Q: The target is an RNA-binding protein from Flavobacteriaceae: MPKRHSEHLSLGDALKEFISENKLQKGIDKVDVRTAWTNLMGNGVNNYTTAVDLVNDTLYVSLSSSVLRQELSLGKSKIIAMLNEELGKDLIKKLVLR

The starting minibinder is: QLLLDLKSKDKKTRHKTILEYFRRLKYKLREYKKLLKESDEEDDEEIDTAEKTIEILTESENSFKKVGPDSDEAIDIFEKFLSHFL

A: All structures and outcomes here are computed predictions, not laboratory measurements.

Q: Binder Y32 rests against target G27, and binder T49 against target L24. Which way, if any, would Y32->L + T49->Y move binding?

A: Sharply downward, by prediction. No reliable pose emerges, so contacts cannot explain the loss.

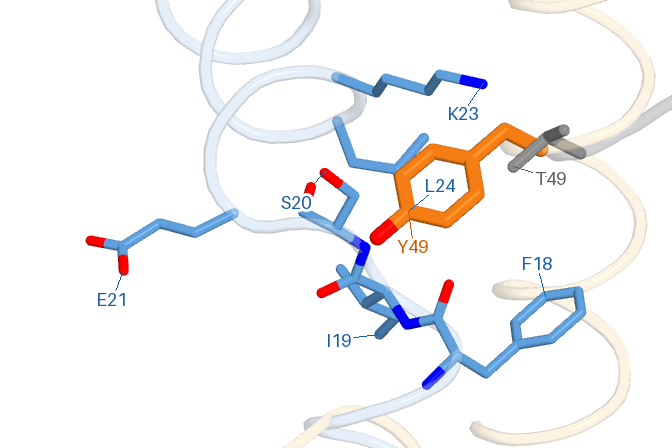
T49->Y overlaid on the earlier pose near target F18 and L24, with the old side chain gray, the new orange and target residues blue. Dashes in these pictures mark polar contacts in a single prediction; a bond that most other predictions lack is treated as absent in the text.

Q: Binder A50 grazes target L24, binder I56 meets target L15 and F18, and binder F81 covers target L15, K16 and I19. Is A50->E + I56->V + F81->I a gain or a loss?

A: A large predicted loss, with no dependable complex. Adding charge while trimming hydrophobic side chains may suit this oily surface poorly.

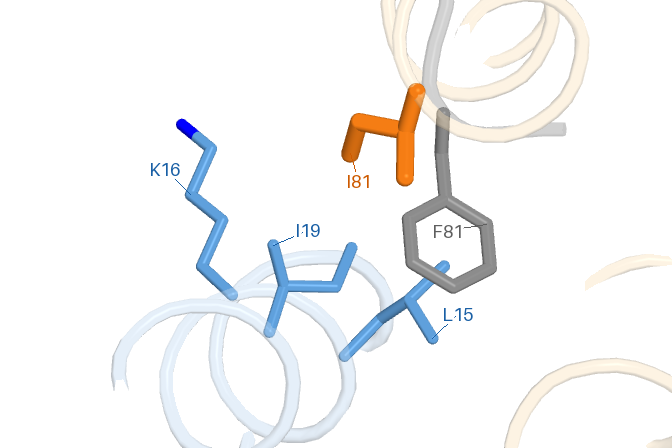
F81->I beside target L15, K16 and I19.

Q: Binder L35 touches target R34, binder F78 skims target H8, and binder F85 contacts target I19, Q25 and I28. How would affinity compare after L35->Q + F78->H + F85->V?

A: Predicted affinity is far lower. The placement becomes uncertain, perhaps because all three substitutions remove nonpolar surface.

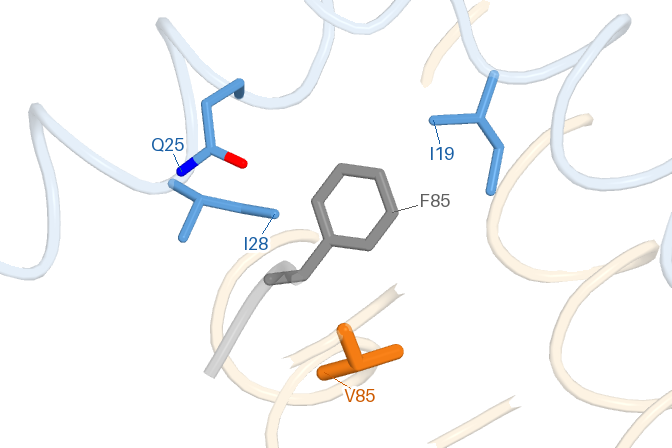
F85->V overlaid on the earlier pose near target I19, Q25 and I28.

Q: What is the verdict on Y32->E + I56->V + F78->A? The tyrosine meets target G27, the isoleucine target L15 and F18, and the phenylalanine just reaches target H8.

A: Strongly unfavourable for predicted binding. No convincing pose remains, possibly from losing both aromatic rings. The starting design is still the incumbent.

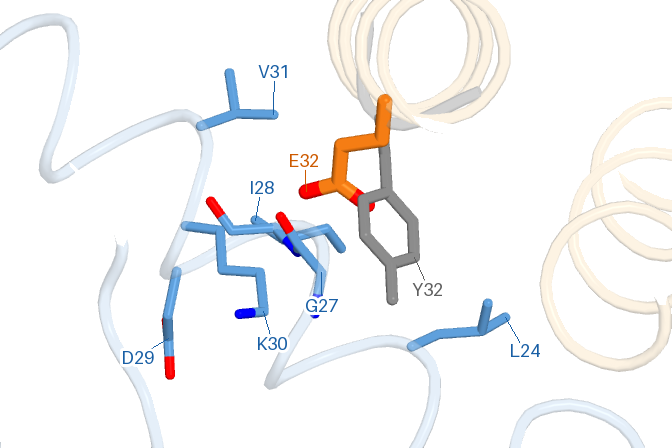
Y32->E overlaid on the earlier pose near target L24, G27 and V31.

Q: Binder L35 leans on target R34, while binder E46 has no stable partner. Where would L35->I + E46->Q move binding?

A: Upward in the prediction, making this the incumbent. Binder I35 keeps target R34, and binder Q46 hydrogen-bonds to the backbone of target N22, though binder I56 loses target F18. Glutamine's amide can donate a hydrogen bond where glutamate cannot, which may help, but neither substitution is isolated.

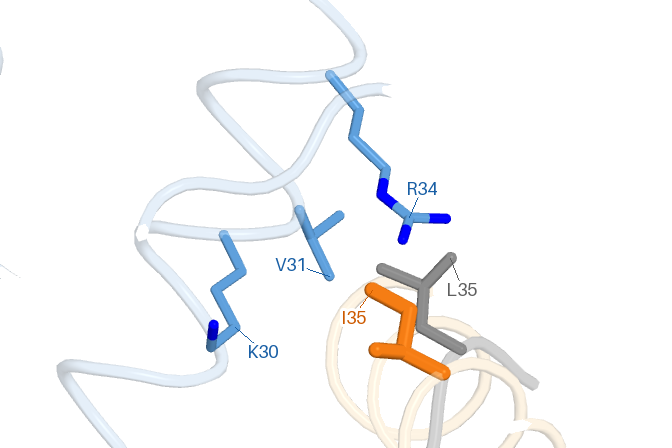
L35->I beside target K30, V31 and R34.

Q: Now binder T53 touches target F18, I19 and L24, binder I77 has no lasting contact, and binder F81 meets target L15 and K16. Is T53->A + I77->H + F81->I a gain or a loss?

A: A predicted gain, and all three carry forward. The alanine keeps target F18, the histidine lies against target L9 and hydrogen-bonds to its backbone, and the isoleucine meets target G12 and K16. Binder K52 and I56 also pick up target F18, and binder V67 reaches target H8. Smaller side chains may let the helices settle closer.

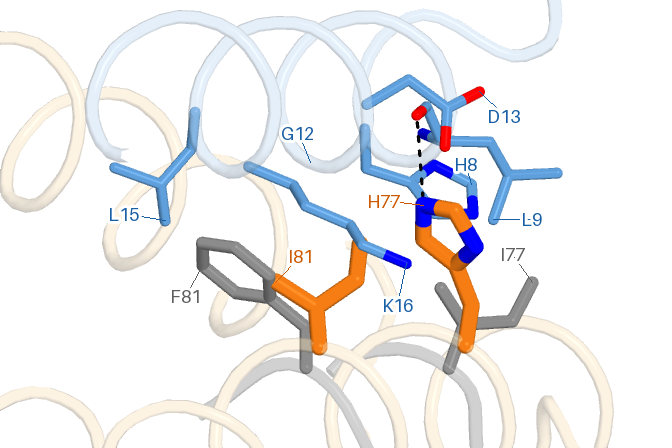
F81->I and I77->H beside target L9, G12 and K16.

Q: Binder Y32 contacts target L24 and G27, binder F78 target H8 and G12, and binder F85 target K16, I19, Q25 and I28. Imagine Y32->D + F78->L + F85->W. How does affinity compare?

A: It is modelled as far lower, without a trustworthy pose. Aspartate may fit poorly against a nonpolar patch, and tryptophan may crowd its site.

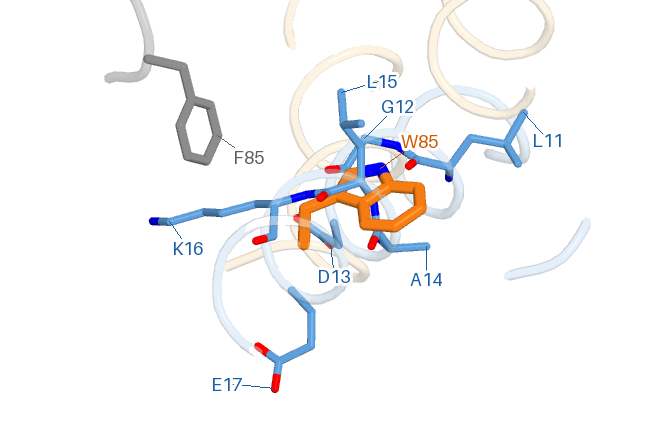
F85->W overlaid on the earlier pose near target G12, L15 and K16.

Q: How would you judge Y32->T + I56->L + V67->R? The tyrosine touches target L24 and G27, the isoleucine target L15 and F18, and the valine target H8.

A: Very unfavourable; predicted binding drops steeply, and no clear pose forms. Every replacement of binder Y32 so far accompanies a collapse, suggesting its ring matters.

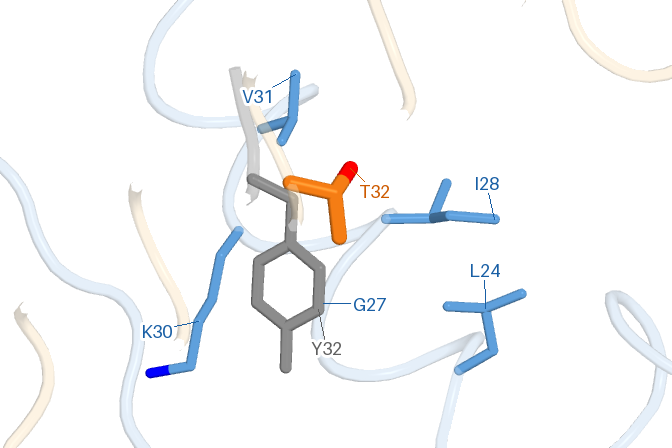
Y32->T beside target L24, G27 and V31.

Q: Binder Y32 sits on target L24 and G27, binder T49 on target F18, N22 and L24, and binder A74 brushes target H8 and L9. Which way does Y32->Q + T49->Y + A74->L take binding?

A: Far downward, as modelled. The complex is unresolved; losing the ring at binder position 32 or adding bulk elsewhere could be responsible.

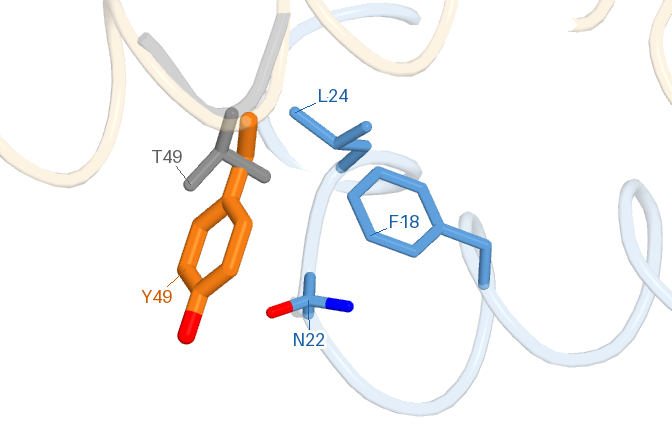
T49->Y overlaid on the earlier pose near target F18, N22 and L24.

Q: Binder E31 contacts target V31, and binder A50 grazes target L24. Gain or loss for E31->P + A50->L?

A: A heavy predicted loss, with no credible pose. Proline lacks the backbone hydrogen a helix needs and may distort the binder's second helix, though the leucine could also interfere.

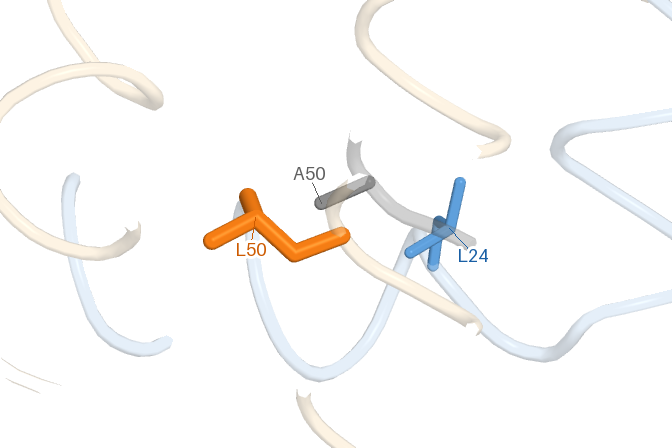
A50->L overlaid on the earlier pose near target L24.

Q: Binder A53 touches target F18, and binder H77 bonds to the backbone of target L9. How would affinity compare after the reversions A53->T + H77->I?

A: Much lower than the incumbent's, by prediction. The pose shifts: threonine meets target F18 and L24, isoleucine finds no stable partner, and binder F85 loses target K16. The earlier gain therefore seems to need binder A53, H77 or both.

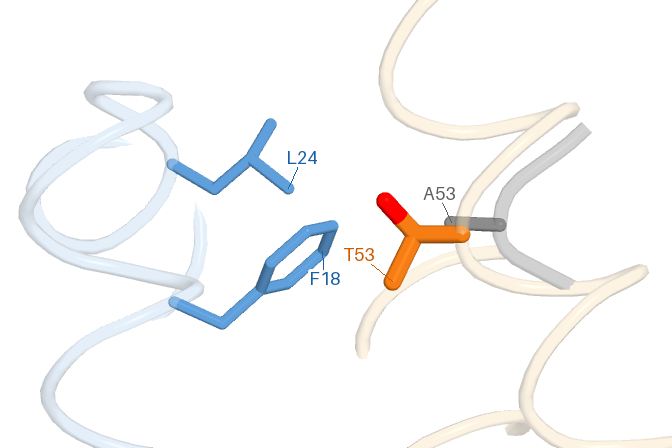
A53->T near target F18 and L24, with the old binder overlaid on the new pose.

Q: Binder S60 skims target L11 and G12, binder S63 skims target H8 and L11, and binder H77 bonds to target L9. What verdict does S60->A + S63->Y + H77->L get?

A: Neutral; predicted binding is about flat, and the incumbent stays. The alanine grazes target L11. The tyrosine contacts target E7, H8 and L11, hydrogen-bonding to H8, while the leucine touches target H8 and L9 without the backbone bond. Binder V67, E73 and F78 lose target H8, L9 and G12 respectively, so gains and losses may cancel.

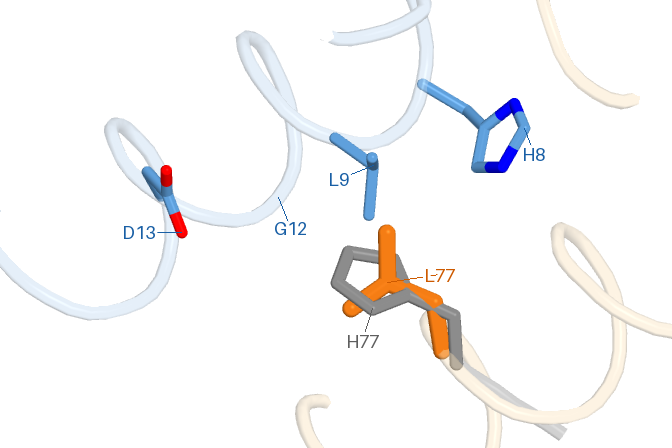
H77->L beside target H8, L9 and G12.

Q: Binder E73 rests on target L9, and binder I81 on target G12 and K16. In what direction would E73->W + I81->R move binding?

A: Downward, in the prediction. Both keep those contacts, and the arginine adds a salt bridge to target D13. However, binder Q46 and H77 lose their bonds to the target backbone, the glutamine now touching target K23, and binder T49 leaves target N22. The added bulk may cost more than the bridge returns.

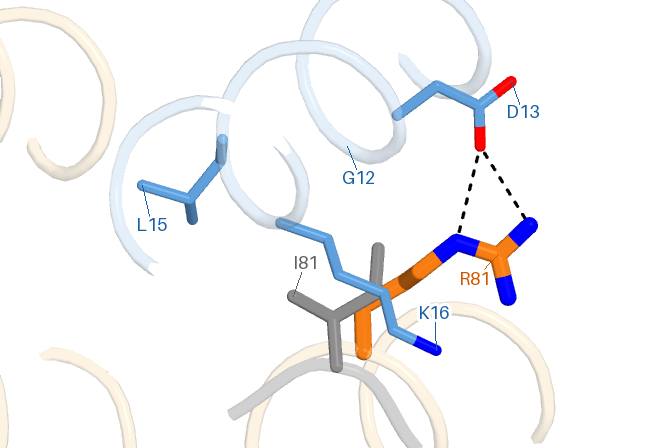
I81->R beside target G12, D13 and K16.

Q: Binder T49 meets target F18, N22 and L24, binder S60 brushes target L11 and G12, and binder H77 bonds to target L9. Is T49->A + S60->M + H77->F a gain or a loss?

A: A predicted loss. The alanine keeps the same partners, the methionine engages target L11, G12 and L15, and the phenylalanine touches target L9 and G12. Binder V67, E73 and F78 again shed contacts. Extra packing apparently fails to offset these losses and the missing backbone bond.

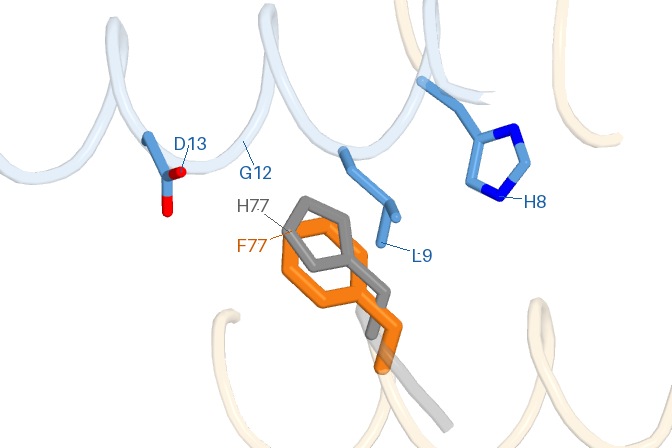
H77->F beside target H8, L9 and G12.

Q: Binder K28 forms a salt bridge with target D32, binder S60 grazes target L11 and G12, and binder F85 spans target K16, I19, Q25 and I28. How would affinity compare with K28->H + S60->L + F85->T?

A: It is expected to be far lower. No reliable pose appears, plausibly because mostly neutral histidine pairs poorly with aspartate and threonine cannot fill the ring's space.

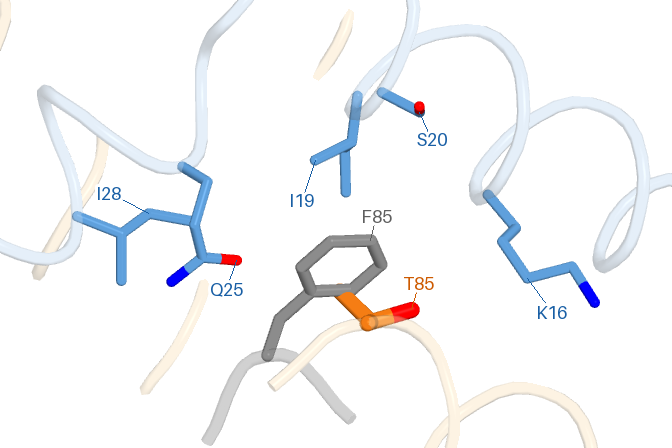
F85->T beside target K16, I19, Q25 and I28.

Q: Binder E31 touches target V31, binder T49 target F18, N22 and L24, and binder I56 target L15 and F18. What is the verdict on E31->A + T49->A + I56->L?

A: Favourable; predicted binding rises, and this becomes the incumbent. All three keep their partners, and binder F85 loses target I28, so contacts do not explain the gain. Alanine and leucine favour helices more than threonine and isoleucine, which may steady the binder. T49->A and I56->L also appear in losing rounds, so a poor combination need not condemn each member.

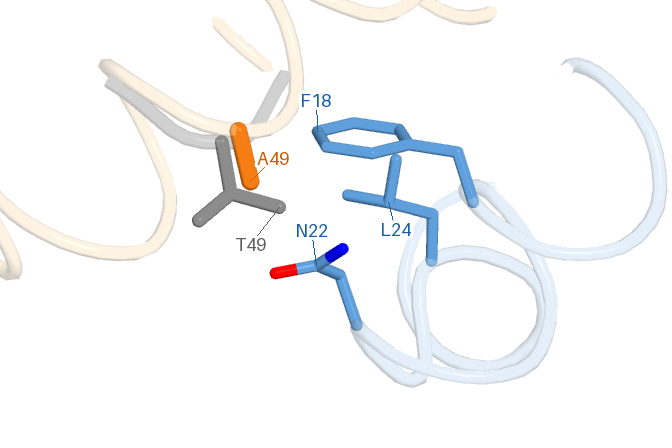
T49->A beside target F18, N22 and L24.

Q: Binder A49 lies against target F18, N22 and L24, and binder H77 bonds to target L9. Which way would A49->T + H77->T move binding?

A: Downward, as computed. Binder T49 keeps the same partners, while binder T77 touches target L9 without the backbone bond. That loss, or threonine's weaker helix preference, may be the cause.

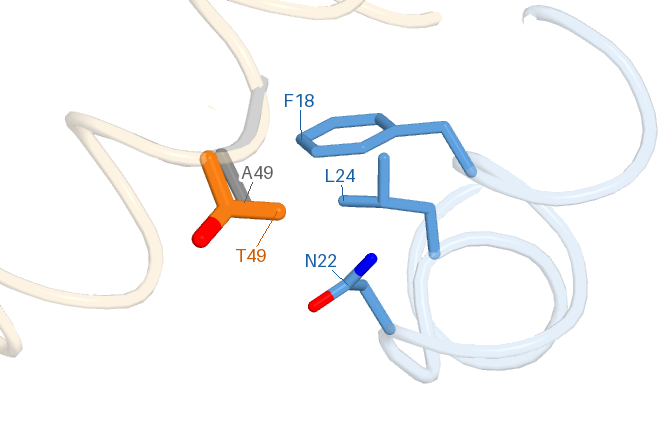
A49->T beside target F18, N22 and L24.

Q: Which design is best overall?

A: The incumbent carrying E31->A + L35->I + E46->Q + T49->A + T53->A + I56->L + I77->H + F81->I. It has a confidently modelled interface and is predicted to bind far better than the start. Its sequence is: QLLLDLKSKDKKTRHKTILEYFRRLKYKLRAYKKILKESDEEDDEQIDAAEKAIELLTESENSFKKVGPDSDEAIDHFEKILSHFL

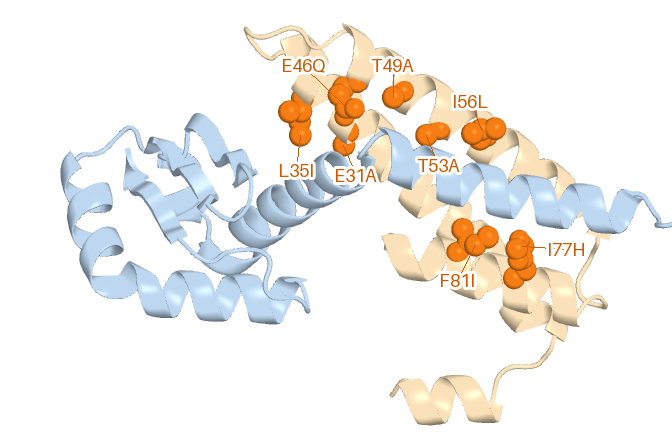
The final complex, with the target pale blue, the binder pale orange and side chains that differ from the start as orange spheres.

Q: What does this target want from a binder?

A: The predictions favour a snug, largely nonpolar face. Binder A49 and A53 offer small side chains to target F18, and binder L56 and L57 cover target L15. Binder L25 and L29 meet target I28, binder A31 and I35 meet target V31, and binder I81 sits against target G12 and K16. Polar anchors complete the interface: binder Q46 and H77 bond to the backbone of target N22 and L9 respectively, and binder K28 pairs with target D32.

They also favour keeping the aromatic binder residues Y32, F78 and F85, whose replacement always accompanies a lost pose. On the binder, they argue against proline in the second helix, bulk at 49 or 50, arginine at 81, and giving up the bond at 77 without compensation. Every round combines substitutions, so these preferences for single positions remain inferences.